# Side-chain replacements in a minibinder against a ubiquitin-conjugating enzyme

A cysteine at the very end of the target chain marked one edge of the binding site, which ran from there across a set of strands to a helix and loop near the chain's beginning. The target was a putative eukaryotic ubiquitin-conjugating enzyme E2, and the binder was an 85-residue miniprotein. All structures and binding outcomes here were computed by a prediction model, and none was measured in an assay.

Target sequence: MANIARELLKKQFIELTRDHNAGFSVGLVDESNFFEWNVCFEGPKNTLYEGGIYNATLSFPSDFPNHPPQMKFTQEMWHPNVFPDGRVCISILHPPGVDIYNEQEKPEERWRPIWSVEGILVSVISMLNEPNLESPANVDAAVQLKNNIHEYKSKVRALARMC

Starting binder sequence: SAGDTPEQRARKLAKLRIVAKYVIRKIERGEPPEDYAVQMRQIRARLHSSLGYPEDHEVMRKYRAAAAGTAGELKAFLEELLELQ

In silico complex, binder last:
Amino acid sequence: MANIARELLKKQFIELTRDHNAGFSVGLVDESNFFEWNVCFEGPKNTLYEGGIYNATLSFPSDFPNHPPQMKFTQEMWHPNVFPDGRVCISILHPPGVDIYNEQEKPEERWRPIWSVEGILVSVISMLNEPNLESPANVDAAVQLKNNIHEYKSKVRALARMC
Amino acid sequence: SAGDTPEQRARKLAKLRIVAKYVIRKIERGEPPEDYAVQMRQIRARLHSSLGYPEDHEVMRKYRAAAAGTAGELKAFLEELLELQ
Repeated sequence: MANIARELLKKQFIELTRDHNAGFSVGLVDESNFFEWNVCFEGPKNTLYEGGIYNATLSFPSDFPNHPPQMKFTQEMWHPNVFPDGRVCISILHPPGVDIYNEQEKPEERWRPIWSVEGILVSVISMLNEPNLESPANVDAAVQLKNNIHEYKSKVRALARMC
Repeated sequence: SAGDTPEQRARKLAKLRIVAKYVIRKIERGEPPEDYAVQMRQIRARLHSSLGYPEDHEVMRKYRAAAAGTAGELKAFLEELLELQ
């Protein structure tokens, strides 16, 4: 299980570090450990995140790709789908199966072994501009976005400038 | 590397600049070297493995000197990387 996961992760890491899109840079947190990645990306143009530079870790399970990685921002984020501690909460990073606490989420929207790490990163960057308010990881951010969008935008922009 | 098109090289430089900017901001906030050590290793890999600078190239020698120097010296080197062509 771990040997298969390590070889798959090594292959995807090498592929992702080659000349691809210009959207993000990946590295290993520890050069001897392919199960812990570090990612840097710039906030997308024409979003509230423009001008920010973001860093996150990806922590992969020993049975990858059977279960998804955990992705965690290493700096303060203000977003309905990012927990206060930085953990990213989107459907493709949820374990396979039905979540009785989130009936809006369909099983086919959750983690599937065919997802590439590049696909995860594209999805997370897309999430920044398309928050899901139906089952928020950060209720305070979701409530602020719904009820006081000017304060929401101001806080997001202030954090982007500090990054 | 030697086989890159101008477009491929531009994309590799863009990725280098992302990480360099991140470290510059950490330095400006007075954060300790431990907090950006991972990103410094990414910068090294971007210079050596991605852009193809051999270990004896001037840029790699400057990298090693900057990484061993003061935060101000490191920042100055990283700012030079933002203009690398």

The binder faced the target with two helices. Each variant was built from and compared with the parent, meaning the best design up to that point.

## Arginine 25 to glutamate

The verdict on arginine 25 to glutamate was a loss in predicted binding. In the parent, this first-helix arginine hydrogen-bonded to the backbone of the target's Gly51 and Cys163 and lay against Ile53. With glutamate, the model could not place the binder reliably. Arginine donates hydrogen bonds to backbone oxygens, whereas glutamate is shorter, negative and normally only an acceptor, which probably made it a poor substitute. Arg25 stayed.

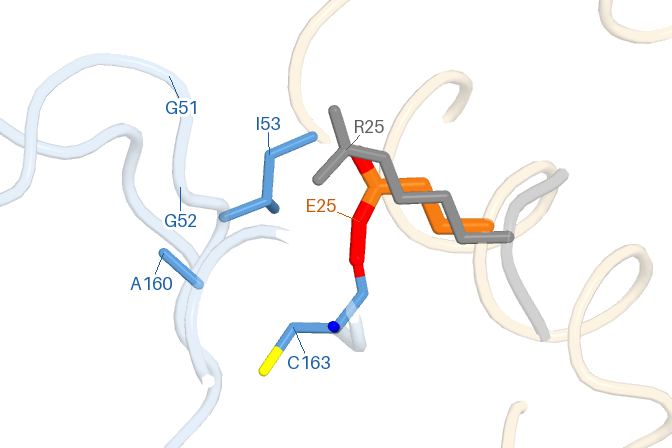
Arginine 25 to glutamate near the target's Gly51, Ile53 and Cys163, with the old side chain in gray, the new one in orange and target residues in blue. Only one of the repeated predictions is pictured each time, with dashes for its possible hydrogen bonds; some don't hold up in repeat predictions, and the text doesn't count them.

## Arginine 46 to histidine

Against the parent, the computed outcome for arginine 46 to histidine was a gain. Both side chains hydrogen-bonded from the second helix to the target's Ser25, and the binder's Gln42 now also bonded to that serine's backbone. Elsewhere, the binder's Arg11 lost contact with the target's Asn21, and Arg41 lost its salt bridge to the target's Glu31. The compact histidine may have let the helix settle better against the strand. This variant became the parent.

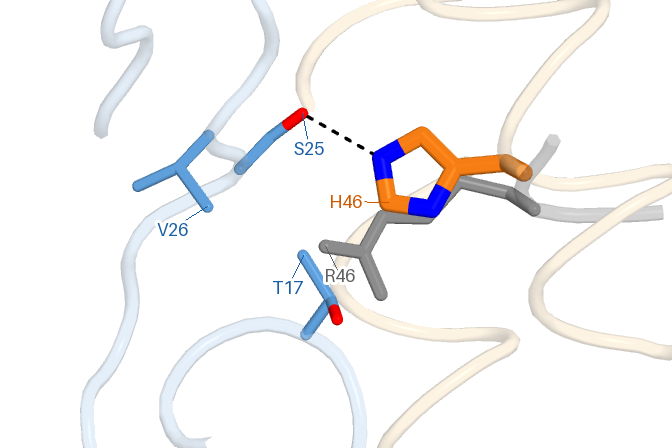
Arginine 46 to histidine beside the target's Thr17, Ser25 and Val26.

## Arginine 17 to lysine and serine 49 to valine

Together, arginine 17 to lysine and serine 49 to valine were predicted to leave the binder holding the target much more tightly. Neither position, one in each helix, made a lasting target contact before or after, so the contacts did not explain the gain. An effect on the binder's own packing was possible, but neither replacement could be credited alone. Both were carried forward.

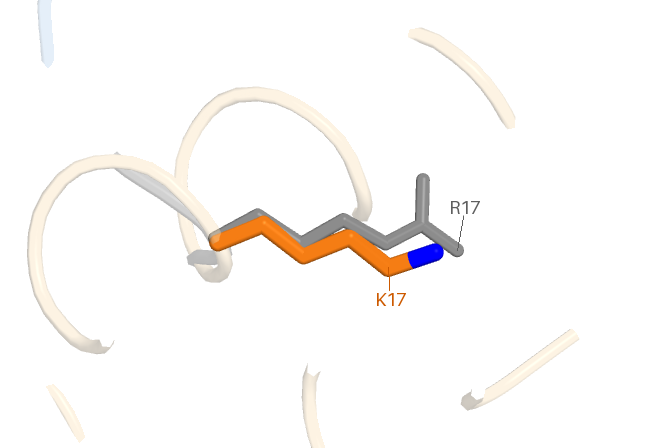
Arginine 17 to lysine, with no target residue near enough to be drawn.

## Arginine 29 to lysine

For the arginine 29 to lysine variant, modelled binding deteriorated sharply. Arg29, in the first helix, had hydrogen-bonded to the backbone of the target's Met162, which lysine only grazed. Farther along the helix, Lys15 gained contact with the target's Ala22 but lost the hydrogen bonds it had by then formed with His20, and Arg11 lost a salt bridge to the target's Asp19. Positive charge alone seemed insufficient, and arginine's longer reach probably mattered. The parent was kept.

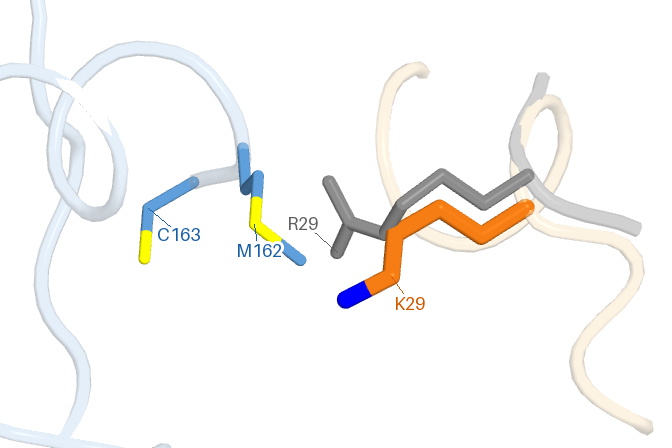
Arginine 29 to lysine next to the target's Met162 and Cys163.

## Glutamine 42 to leucine and histidine 46 to tyrosine

For glutamine 42 to leucine with histidine 46 to tyrosine, the model returned greatly impaired binding. The binder's Gln42 had hydrogen-bonded to the target's Ser25 and Asn38 while resting on Val26 and Gly27, and His46 had also bonded to Ser25. The variant had no dependable bound structure. Leucine cannot hydrogen-bond through its side chain and tyrosine is bulkier than histidine, so either could have disrupted this polar patch. Neither was retained.

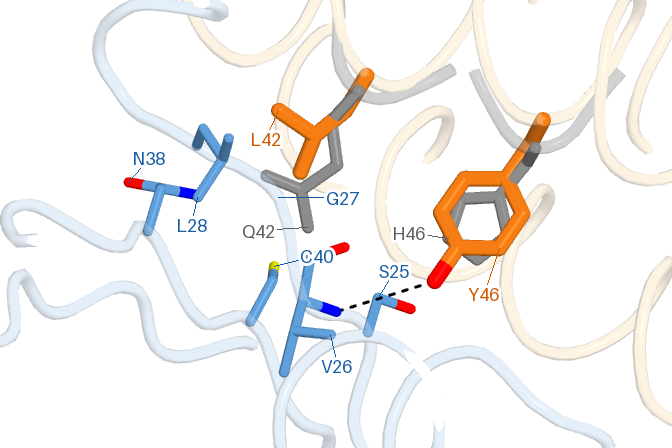
Glutamine 42 to leucine and histidine 46 to tyrosine by the target's Ser25, Val26, Gly27 and Asn38.

## Tyrosine 22 to phenylalanine and glutamine 39 to methionine

The main point about tyrosine 22 to phenylalanine with glutamine 39 to methionine was that it greatly weakened the predicted interaction. From the first helix, Tyr22 had covered the target's Cys40, Ile53 and Asn55, while Gln39 hydrogen-bonded to Asn55 from the second. The variant's position on the target was uncertain. Both replacements removed polar groups near Asn55, a plausible cause, though this variant could not separate their effects. The parent stood.

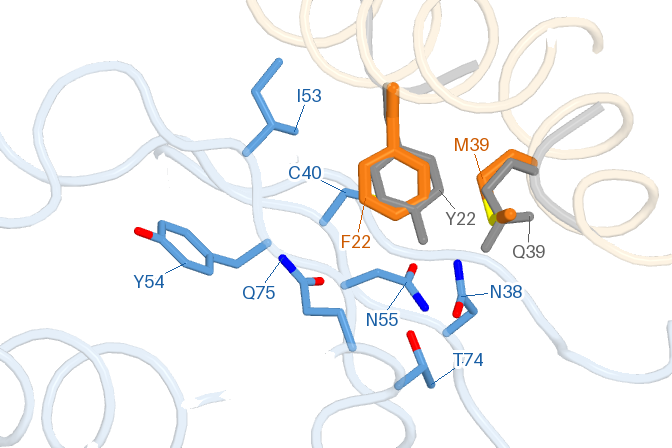
Tyrosine 22 to phenylalanine and glutamine 39 to methionine near the target's Cys40, Ile53 and Asn55.

## Arginine 41 to leucine and glutamine 42 to glutamate

Arginine 41 to leucine with glutamine 42 to glutamate was judged a large loss in computed binding. The binder's Arg41 had hydrogen-bonded to the backbone of the target's Val29, and Gln42 to Ser25 and Asn38. No trustworthy arrangement emerged for the variant. Leucine offers no side-chain donor, and glutamate trades glutamine's donor for a negative charge, so either or both may have been responsible. The pair was dropped.

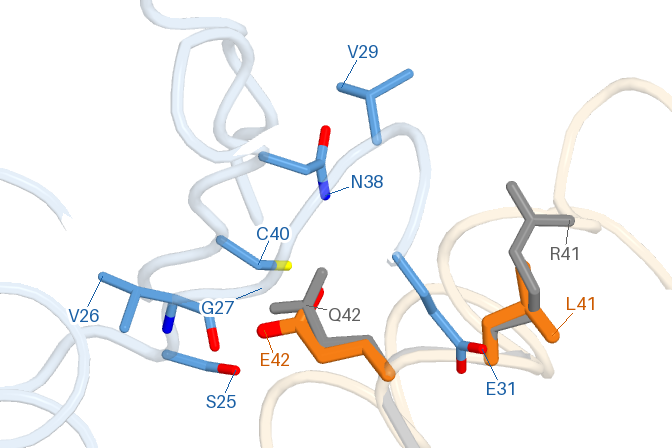
Arginine 41 to leucine and glutamine 42 to glutamate, laid onto the parent's pose, near the target's Ser25, Val29, Glu31 and Asn38.

## Glutamine 39 to methionine

Relative to the parent, the predicted outcome for glutamine 39 to methionine alone was a large loss. The hydrogen bond to the target's Asn55 disappeared, and methionine merely brushed Asn38 and Asn55. The binder's Arg11 and Lys15 also lost contacts with the target's Asp19 and His20. An amide probably suited these asparagines better than a nonpolar chain did. This replacement was harmful without phenylalanine 22, whose own effect remained unknown. Gln39 stayed.

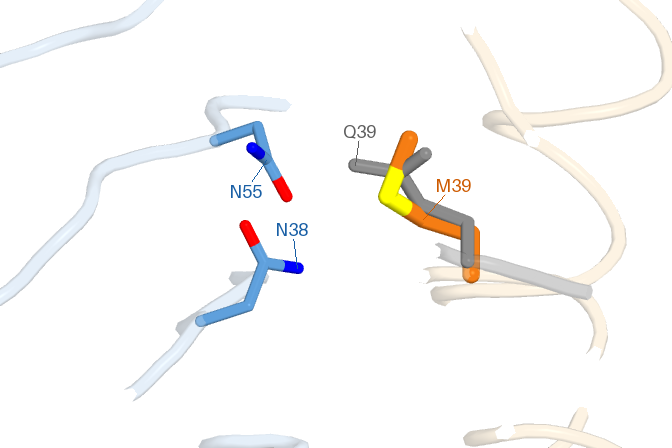
Glutamine 39 to methionine beside the target's Asn38 and Asn55.

## Valine 38 to leucine

Valine 38 to leucine probably left the binder attached much less tightly, according to the model. Val38, in the second helix, had nestled against the target's Val29 and Asn38, but the leucine variant could not be placed with confidence. Leucine is also hydrophobic but extends farther, which suggested that space here was limited. The parent was unchanged.

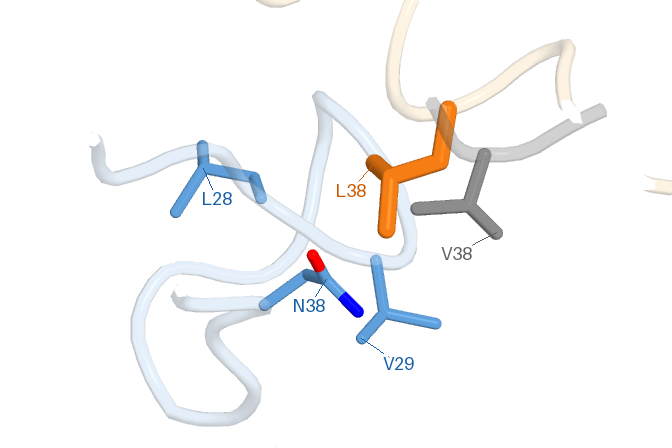
Valine 38 to leucine against the target's Leu28, Val29 and Asn38.

## Valine 38 to isoleucine

For the valine 38 to isoleucine variant, predicted binding fell steeply. Isoleucine still touched the target's Val29 and Asn38, although the binder's distant Lys15 lost contacts with the target's His20. The local contacts did not explain the loss. Isoleucine keeps valine's branching and adds just one carbon, so, taken with leucine, it hinted that even a little extra bulk shifted the fit. Val38 was retained.

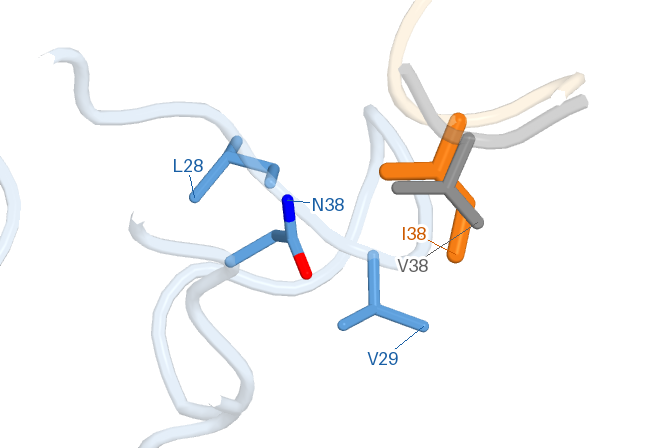
Valine 38 to isoleucine against the target's Leu28, Val29 and Asn38.

## Lysine 12 to proline

The model's result for lysine 12 to proline was severely impaired binding. The binder's Lys12 had leaned on the target's Arg18, whereas proline made no persistent contact. Nearby, Arg11 lost its salt bridge to the target's Asp19, and Lys15 its hydrogen bonds to His20. Proline lacks the backbone hydrogen that holds a helix together, so it may have distorted this stretch of the first helix. It was not kept.

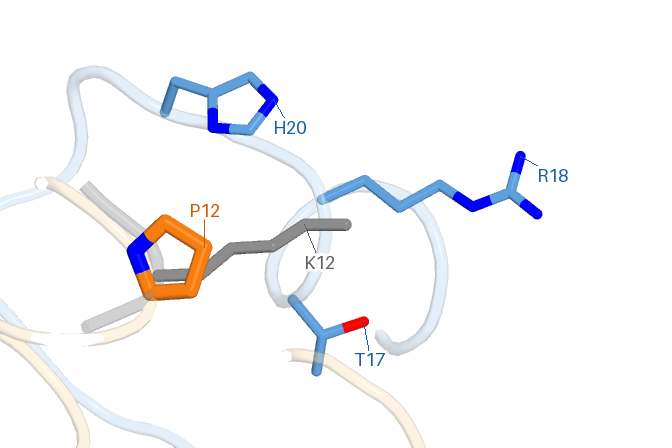
Lysine 12 to proline near the target's Thr17, Arg18 and His20.

## Arginine 29 to glycine and valine 38 to arginine

The notable thing about arginine 29 to glycine with valine 38 to arginine was a much weaker computed interaction. The parent had used these positions to bond to the target's Met162 backbone and to touch its Val29 and Asn38, while the variant had no reliable docked position. Glycine removed a donor, and arginine put a long, charged chain where smaller additions had already fared badly. Either could have caused the loss, and both were discarded.

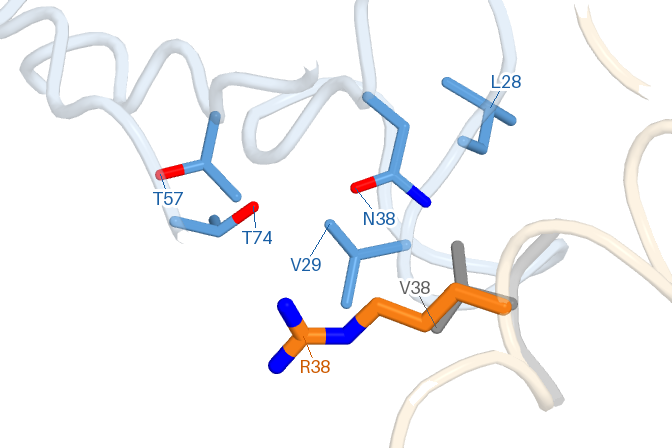
Valine 38 to arginine near the target's Leu28, Val29 and Asn38.

## Arginine 41 to lysine

The verdict on arginine 41 to lysine was a loss in modelled binding. Arginine's hydrogen bond to the backbone of the target's Val29 gave way to a glancing contact. In the first helix, Lys15 left the target's His20 and bonded to the Arg18 backbone, while Arg11 added contacts with Asp19. As at position 29, lysine seemed unable to reproduce arginine's reach to a backbone oxygen. Arg41 remained.

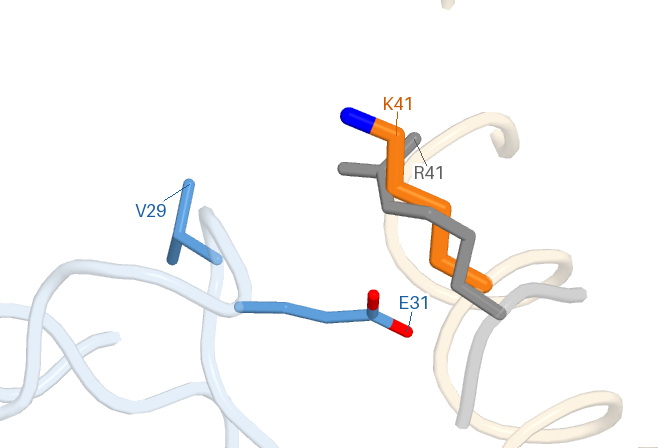
Arginine 41 to lysine beside the target's Val29 and Glu31.

## Lysine 21 to arginine

Compared with the parent, the expected binding outcome for lysine 21 to arginine was a large loss. This first-helix position kept its salt bridge to the target's Glu42 but no longer lay against Ile53. The binder's Arg11 and Lys15 also lost contacts with the target's Asp19, His20 and Ser25. Lysine's slimmer chain probably served Glu42 and Ile53 together in a way that arginine's broad tip could not. Lys21 was kept.

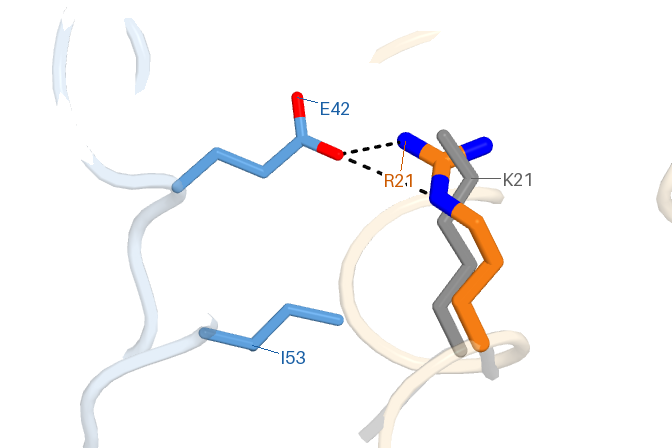
Lysine 21 to arginine by the target's Glu42 and Ile53.

## Lysine 15 to alanine

By the model's estimate, lysine 15 to alanine probably left the binder gripping the target much more tightly. Lysine had hydrogen-bonded to the target's His20 and touched Phe24 and Ser25. Alanine gave up those bonds but still contacted His20 and Ser25, while the binder's Ile18 newly reached the target's Phe24, and Val19 reached Ser25. The small, helix-favoring residue may have let these hydrophobic neighbors move closer. The His20 bonds, often missing in weaker variants, thus appeared dispensable. Alanine was adopted.

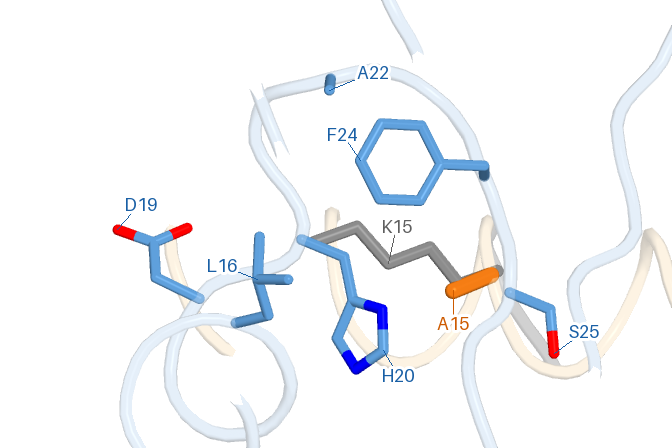
Lysine 15 to alanine near the target's His20, Phe24 and Ser25.

## The resulting design

The best design carried lysine 15 to alanine, arginine 17 to lysine, arginine 46 to histidine and serine 49 to valine. It was predicted to bind far better than the starting design, with a confidently modelled interface.

Final binder sequence: SAGDTPEQRARKLAALKIVAKYVIRKIERGEPPEDYAVQMRQIRAHLHVSLGYPEDHEVMRKYRAAAAGTAGELKAFLEELLELQ

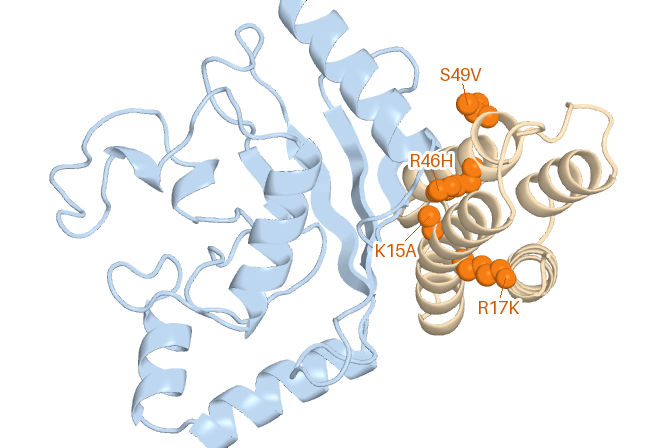
The whole final complex, with the target in pale blue, the binder in pale orange and the side chains that differ from the start as orange spheres.

## What the target wanted from a binder

Along the first helix, the predictions favored arginines at 25 and 29 to bond to the target's backbone at Gly51, Met162 and Cys163, and lysine at 21 to meet Glu42 and Ile53. They favored a small alanine at 15, beside a largely nonpolar patch in which the binder's Ile18, Val19 and Tyr22 surrounded the target's Cys40.

Along the second helix, they favored the compact valine at 38 and polar partners for the target's strands: Gln39 for Asn55, Arg41 for the Val29 backbone and His46 for Ser25. Gln42, bonded to Ser25 and Asn38, also looked important, though it was never replaced alone. Lys17 and Val49 were favored as a pair, without steady target contact.

The predictions disfavored proline at 12, negative charge at 25, added bulk at 38 and a nonpolar chain at 39. They also disfavored exchanging lysine and arginine at 21, 29 or 41, where the shape of the side chain appeared to matter even with its charge preserved.